# Substitutions in a minibinder against TraR

The target was the conjugal transfer protein TraR from Nitrospirota.

Target sequence: MKKTERKKLAEKIAFEIDEVKRHITLMEEAAKLLSPECSSGRSSRKEMIRAKSTSEGELRSAKVRINKLERALKKIDAPDFGICFICEQAIPVARLMEMPETTRCIKCEDE

Starting binder sequence: QSIEALEKEIEALAAELAEVAKGPNGPAREILRSLRERLEKFIEENRARYEKEGDPTQRRFYRPIRKLAQTLLTIVDAILADESQ

A model of the two together, with the target as the first chain:
């Protein structure tokens, strides 16, 4: 992996971390604002309950993604970064640009 | 940045909806219809920006924002349905 490609990838990971953190904040604030307890109507209360449940699932997924991105950023300068954990071959740069947290190449991911 | 602007806009729309939903003596139907129209335009704009966005890192954030807007739109419609009773 070229030094310039590694630097671009690090910048991309840092940007994604910031974006995911803002999305977490947005989802947390929306869930507080749309409390089912504040609705007096049956239909609107039903939709607010559903929205809160969906938001909680999205929050869990977003926190997992933050952890993966932060780990990738910490390891980006490591000699084994971008090497498939299973087959030990280089992960294509295009795949790392799309999914910097990946530790497996496409062939091994399907297994 | 474009994603941050969309995030700020949808947060403001959610806050407006939350204020409208609090009153037992009813938000004016015009306020709800205005929110509905603004949410529809927001969804359309989000989809259009997604179609033009070439950076895969940024593209992945359009859909979650659009889903939130669609959820708010469903809540607006549910409030309007409750008020017609």
């Amino acid at each position: 992996m070229k030094k310039t490609e590694r630097k671009k990838l690090a910048e991309k990971i840092a940007f994604e971390i910031d974006e995911v953190k803002r999305h977490i904040t947005l989802m947390e604030e929306a869930a507080k604002l749309l409390s089912p307890e504040c609705s007096s109507g049956r239909s609107s209360r039903k939709e607010m309950i559903r929205a809160k449940s969906t938001s909680e699932g999205e929050l869990r997924s977003a926190k997992v993604r933050i952890n993966k991105l932060e780990r990738a950023l910490k390891k980006i300068d490591a000699p084994d970064f971008g090497i498939c954990f299973i087959c030990e071959q280089a992960i294509p740069v295009a795949r790392l640009m799309e999914m910097p947290e990946t530790t497996r190449c496409i062939k091994c991911e399907d297994e | 940045q474009s994603i941050e602007a969309l995030e700020k806009e949808i947060e403001a729309l959610a806050a407006e909806l939350a204020e409208v939903a609090k009153g037992p003596n009813g938000p004016a139907r015009e306020i709800l219809r205005s929110l509905r129209e603004r949410l529809e335009k927001f969804i359309e704009e989000n989809r259009a920006r997604y179609e033009k966005e070439g950076d895969p890192t940024q593209r992945r954030f359009y859909r979650p924002i659009r889903k939130l807007a669609q959820t708010l739109l469903t809540i607006v419609d549910a409030i309007l349905a409750d008020e017609s009773q």

Nothing here was measured: all structures and outcomes came from computational prediction.

## Design 1: Leu68Tyr and Ala78Gln

In binder helix 3, Leu68 rested against target Leu26 and Ala30, and Ala78 against target Ser43 and Ser44. Replacing both badly hurt predicted binding. No reliable pose emerged, perhaps because the larger side chains did not fit.

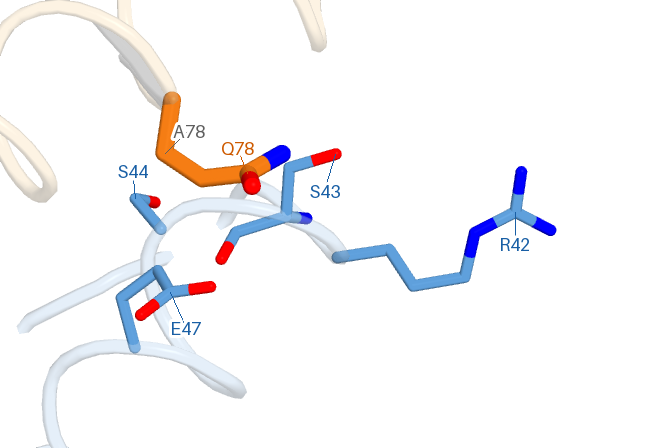
Ala78Gln is overlaid on the earlier pose near target Ser43 and Ser44, with the old side chain gray, the new one orange and the target blue. Each close-up shows one of several predicted models, with close polar atoms joined by dashes; the text goes by what most predictions agree on, which may be fewer bonds.

## Design 2: Leu68Ile and Asp82Thr

Binder Leu68 touched target Leu26 and Ala30, while Asp82, late in helix 3, hydrogen-bonded to target Ser43 and Ser44. This design was predicted to underperform the current lead, still the starting binder. The pose shifted, with Ile68 meeting target Leu26 and Met27, and Thr82 bonding to target Gly41 and Ser44. Both replacements are beta-branched and may have suited the helix poorly.

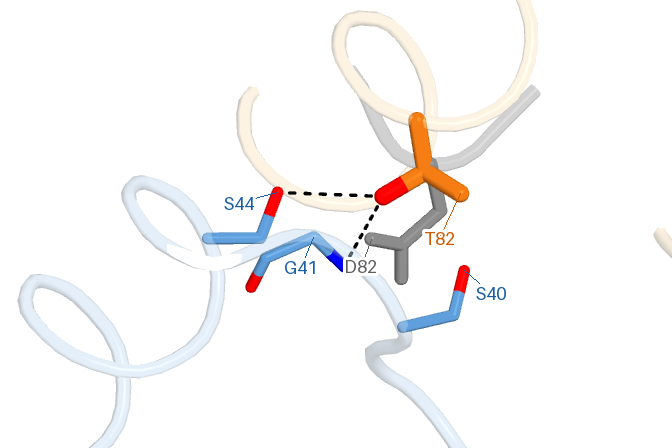
Asp82Thr is shown near target Ser40, Gly41 and Ser44, with the old binder overlaid on the new pose.

## Design 3: Glu4Trp, Leu72Lys and Asp82Tyr

Glu4 in helix 1 touched target Arg22, Leu72 in helix 3 touched target Leu34, and Asp82 bonded to the target serines. These substitutions made for a far worse predicted binder. It could not be placed reliably; a charge at a hydrophobic contact was one possible cause.

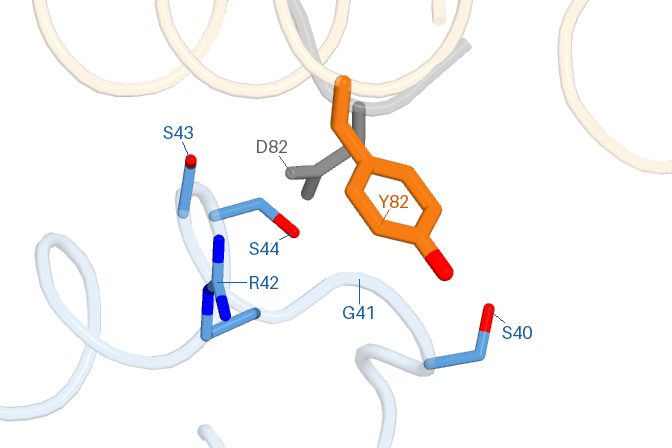
Asp82Tyr is overlaid on the earlier pose beside target Ser40 through Ser44.

## Design 4: Ile3Met, Ala18Gln and Ile75Asp

In helix 1, Ile3 met target Glu19 and Ala18 met target Leu33; in helix 3, Ile75 lay against target Glu47 and Met48. The variant was predicted to lose much of its affinity. Its placement was uncertain, but target Glu47 could have repelled the new aspartate.

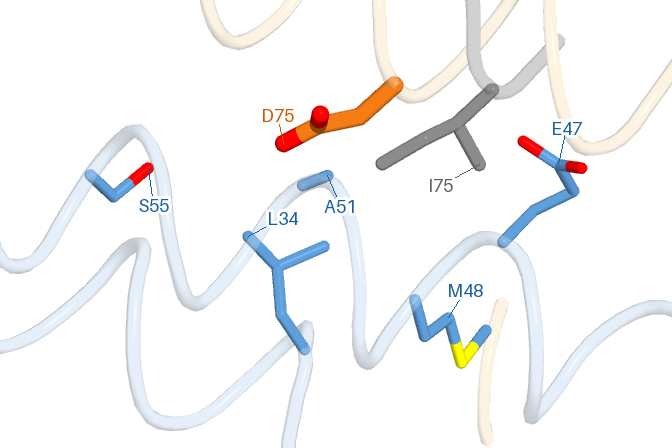
Ile75Asp is shown with target Leu34, Glu47 and Met48.

## Design 5: Arg60Glu, Ile75Pro and Ala78Asp

Arg60 in helix 3 formed a salt bridge with target Glu16, while Ile75 and Ala78 lay along target Ser43 to Met48. Changing them severely hurt modelled binding. No dependable pose remained, plausibly because charge reversal removed the bridge and proline disrupted the helix.

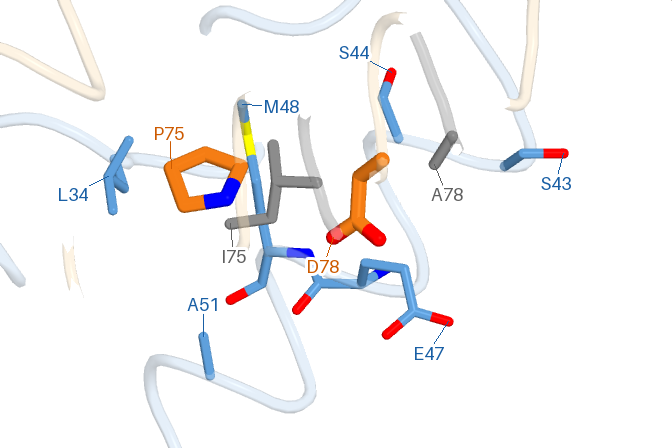
Ala78Asp and Ile75Pro are overlaid on the earlier pose near target Ser44, Glu47 and Met48.

## Design 6: Ala18Leu and Thr57Asn

Binder Ala18 touched target Leu33. Thr57, early in helix 3, hydrogen-bonded to target Lys12 and touched target Phe15 and Glu16. The design underperformed the current lead in predicted binding. Leu18 kept its contact, but Asn57 only grazed the target, which may explain the loss.

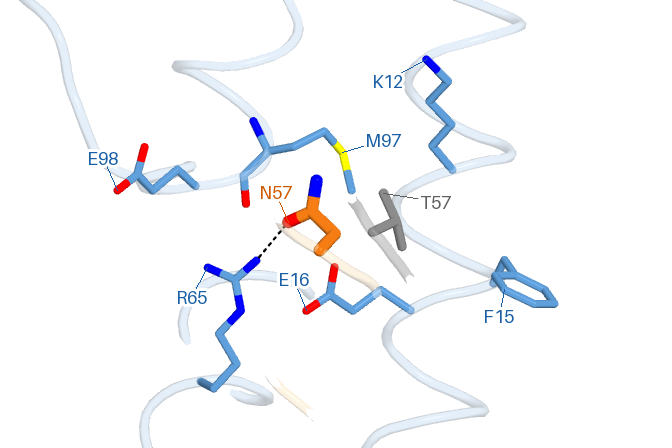
Thr57Asn is shown with target Lys12, Phe15, Glu16 and Met97.

## Design 7: Gln58Ile and Ala81Glu

In helix 3, Gln58 lay against target Phe15, and Ala81 had no steady partner. The pair made for a better predicted binder, which became the current lead. Ile58 offered the aromatic ring a more hydrophobic neighbor, and Glu81 brushed target Ser43. Either could have helped.

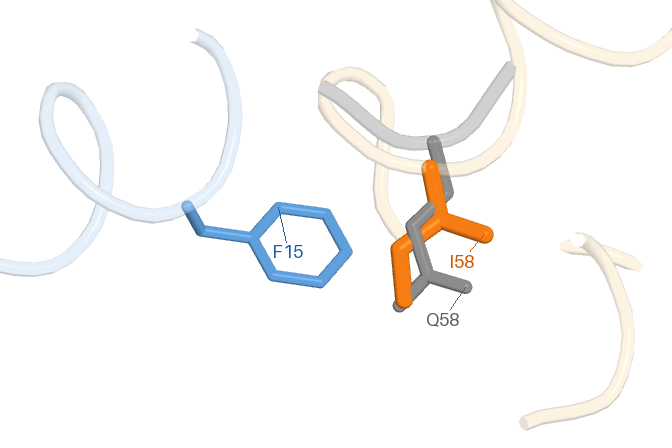
Gln58Ile is shown beside target Phe15.

## Design 8: Ala14Leu, Phe61Leu and Lys67Val

Ala14 in helix 1 scarcely reached target Leu33 and Leu34. In helix 3, Phe61 touched target Glu16, Glu19 and Val20, and Lys67 formed a salt bridge with target Glu58. The variant gained predicted affinity, and all three substitutions were carried forward.

In a shifted pose, Leu14 covered target Leu26, Glu29 and Ala30, and Leu61 met target Phe15 and Glu19. Val67 rested on target Glu58, whose salt bridge passed to binder Arg63. Fuller packing at position 14 plausibly contributed, though no design isolated it.

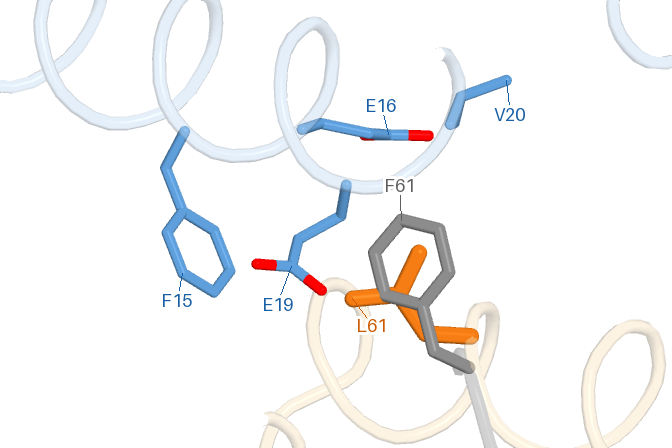
Phe61Leu is shown with target Phe15, Glu16, Glu19 and Val20.

## Design 9: Leu14Ile, Val67Leu and Asp82Asn

Binder Leu14 covered the patch around target Ala30, Val67 touched target Glu58, and Asp82 now bonded to target Ser40. The substitutions neither helped nor hurt predicted binding appreciably and were not kept. The similar side chains preserved these contacts, suggesting some tolerance.

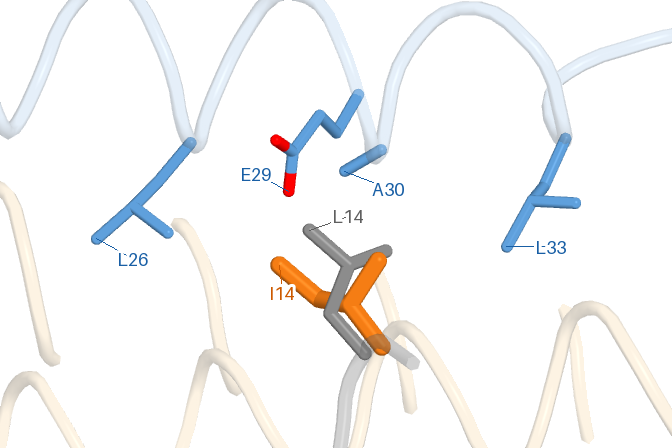
Leu14Ile is shown with target Leu26, Glu29, Ala30 and Leu33.

## Design 10: Ile58Tyr and Arg63His

In helix 3, Ile58 touched target Phe15 and Arg63 paired with target Glu58. This design roughly matched the current lead in predicted binding and was set aside. Tyr58 kept the ring contact, and a hydrogen bond from His63 apparently stood in for the salt bridge.

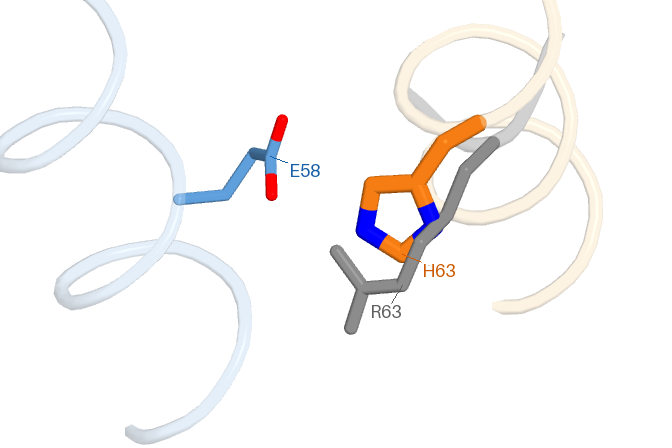
Arg63His is shown beside target Glu58.

## Design 11: Ile3Met and Leu14Ile

Binder Ile3 grazed target Phe15 and Glu19, and Leu14 covered target Leu26, Glu29 and Ala30. The substitutions left predicted binding essentially unchanged and were dropped. Met3 remained peripheral, and Ile14 seemed to fill the patch as leucine had.

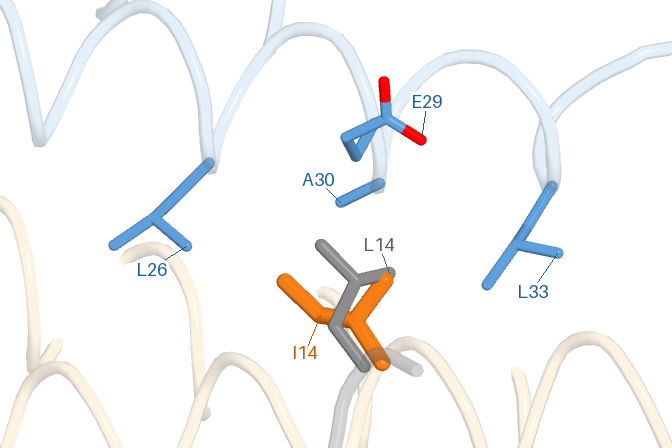
Leu14Ile is shown against target Leu26, Glu29 and Ala30.

## Design 12: Glu7Thr, Ala18Val and Ile65Leu

Glu7 in helix 1 formed a salt bridge with target Arg22 but sat near the like charge of target Glu19. Ala18 touched target Leu33, and Ile65 in helix 3 grazed target His23. The variant was predicted to gain affinity and became the current lead.

Thr7 hydrogen-bonded to target Glu19 and His23, Leu65 settled against that histidine, and Val18 made only faint contact. Trading repulsion for hydrogen bonds and closer packing may have outweighed the lost bridge.

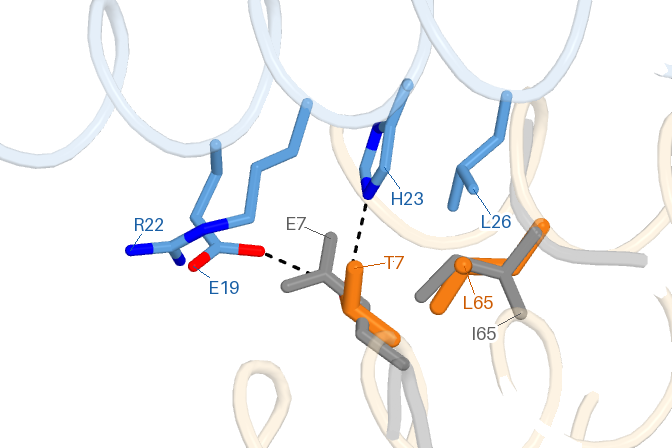
Glu7Thr and Ile65Leu are shown with target Glu19, Arg22 and His23.

## Design 13: Glu11Ala and Thr74Val

Glu11 in helix 1 touched target Leu26, and Thr74 in helix 3 touched target Glu47, Met48 and Ala51. The pair neither helped nor hurt computed binding noticeably and was not kept. These contacts persisted, suggesting that neither polar group was essential.

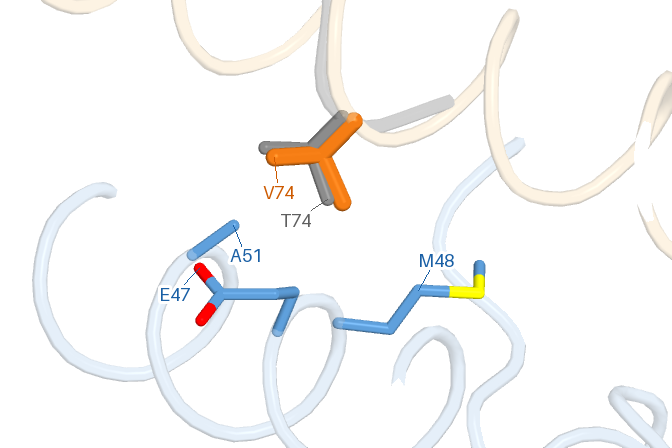
Thr74Val is shown with target Glu47, Met48 and Ala51.

## Design 14: Glu4Val and Ile58Ala

Binder Glu4 and Ile58 both touched target Phe15, with Glu4 also near target Glu19. The design about matched the current lead in modelled binding and did not replace it. Val4 kept the ring contact, while Ala58 lost it. Either that loss mattered little or reduced repulsion offset it.

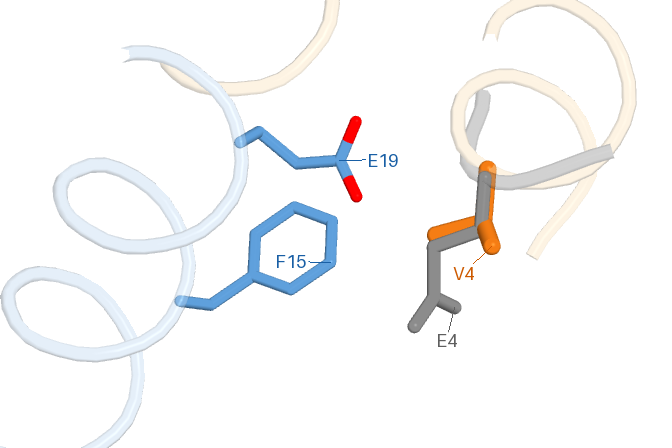
Glu4Val is shown with target Phe15 and Glu19.

## Design 15: Leu17Tyr and Leu68Asn

Leu17 in helix 1 rested on target Leu33, and Leu68 on target Leu26 and Met27. The substitutions made for a far worse predicted binder. Both positions kept their partners, and Asn68 added a hydrogen bond to the target backbone, but binder Leu14 lost target Leu26 and Ala30. Polar groups were probably costly on this hydrophobic surface.

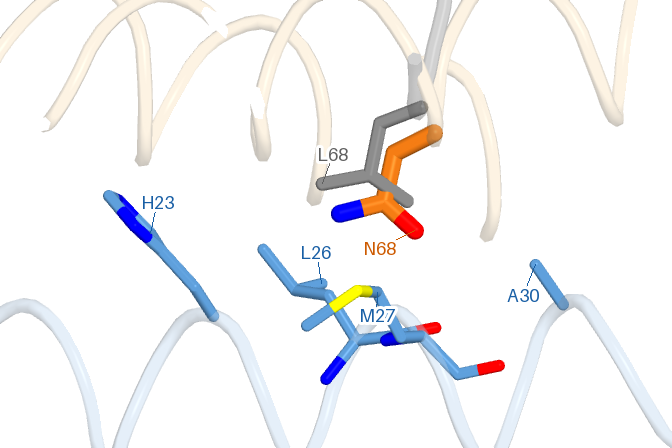
Leu68Asn is shown with target Leu26, Met27 and Ala30.

## Design 16: Arg60Phe, Leu65Phe and Glu81Leu

Binder Arg60 paired with target Glu16, Leu65 touched target His23, and Glu81 hydrogen-bonded to target Ser44. The variant lost predicted affinity. Phe60 moved to target Glu98, Phe65 had no steady partner, and Leu81 merely touched the serine. The lost polar interactions may have contributed.

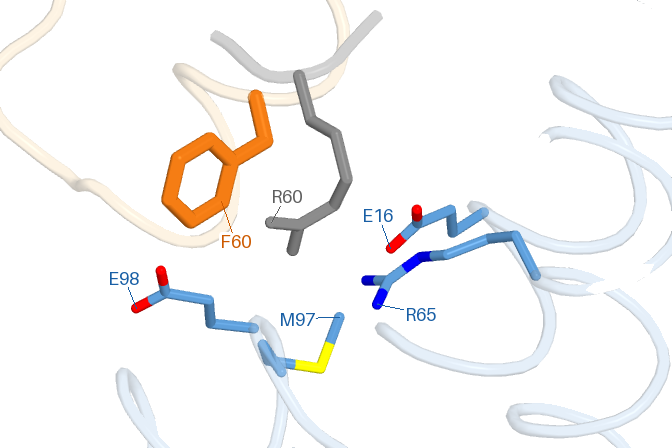
Arg60Phe is shown with target Glu16, Arg65 and Glu98.

## Design 17: Leu17Phe, Arg60His and Leu65Phe

Binder Leu17, Arg60 and Leu65 engaged target Leu33, Glu16 and His23, respectively. Replacing them greatly hurt predicted binding. Those partners remained, although His60 made a hydrogen bond instead of a salt bridge and binder Thr7 lost its bond to target His23. The contacts did not fully explain so large a drop.

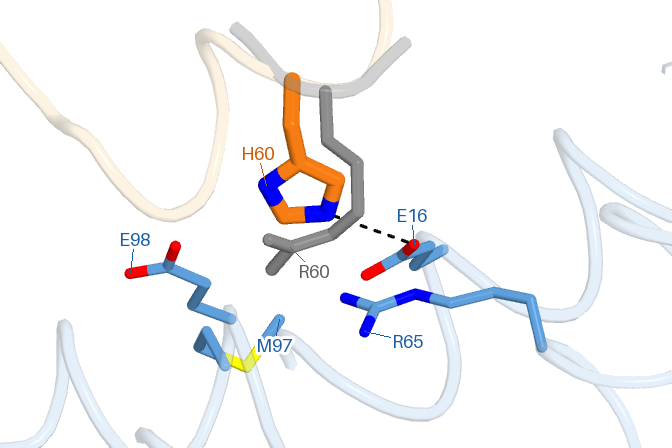
Arg60His is shown with target Glu16, Arg65 and Glu98.

## Design 18: Leu14Phe, Thr57Val and Thr74His

Binder Leu14 covered target Leu26, Glu29 and Ala30; Thr57 touched target Glu16; and Thr74 met target Glu47, Met48 and Ala51. This design was predicted to underperform the current lead. Phe14 traded target Leu26 for Leu33, and His74 retained only target Ala51, suggesting that the rings fitted poorly.

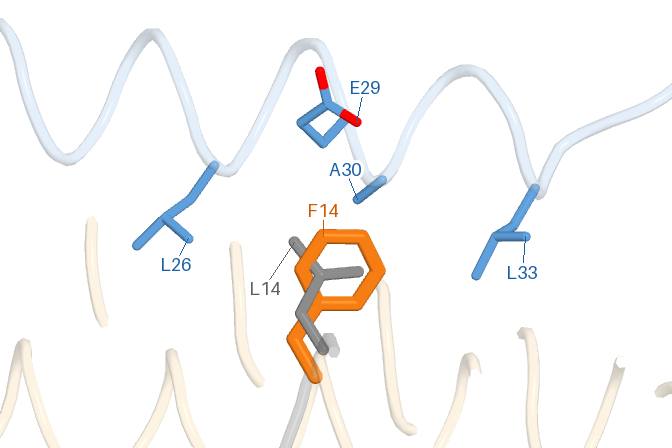
Leu14Phe is shown with target Leu26, Glu29, Ala30 and Leu33.

## Design 19: Ile58Ala, Leu68Thr and Thr71Arg

Along helix 3, Ile58 touched target Phe15, Leu68 touched target Leu26 and Met27, and Thr71 touched target Leu34. The substitutions made for a worse predicted binder. All those contacts disappeared. Thr68 hydrogen-bonded to target His23 and Arg71 formed a salt bridge with target Glu58, apparently too little to replace the hydrophobic packing.

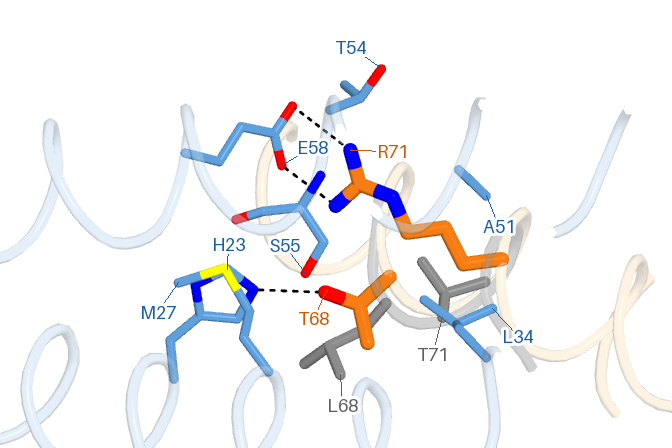
Thr71Arg and Leu68Thr are shown with target His23, Met27, Leu34 and Glu58.

## The final design

Design 12 was best overall and was predicted to bind far better than the start. It carried Glu7Thr, Ala14Leu, Ala18Val, Gln58Ile, Phe61Leu, Ile65Leu, Lys67Val and Ala81Glu.

Final sequence: QSIEALTKEIEALLAELVEVAKGPNGPAREILRSLRERLEKFIEENRARYEKEGDPTIRRLYRPLRVLAQTLLTIVDAILEDESQ

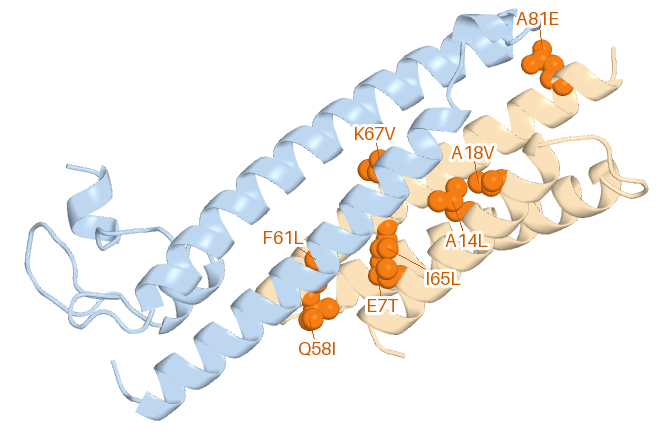
The final complex shows the target in pale blue and the binder in pale orange, with substituted side chains as orange spheres.

## What TraR wants from a binder

The predictions favored aliphatic side chains along the target helix from His23 to Leu33: leucine or isoleucine at binder position 14, and leucine at 17, 61, 65 and 68. Binder Ile75 extended this surface to target Leu34.

Around that core, they favored matched polar groups: binder Thr7 for target Glu19 and His23, Arg60 for target Glu16, arginine or histidine at 63 for target Glu58, and hydrogen-bonding side chains at 81 and 82 for target Ser44 and Ser40. Binder positions 3, 4, 11 and 58 appeared more permissive.

The predictions disfavored aromatic rings at binder positions 14, 17 and 65, charge at 72 or 75, proline within helix 3, and the tested replacements of Thr57, Arg60 and Leu68. Because substitutions always came in groups, each of these preferences remains an inference.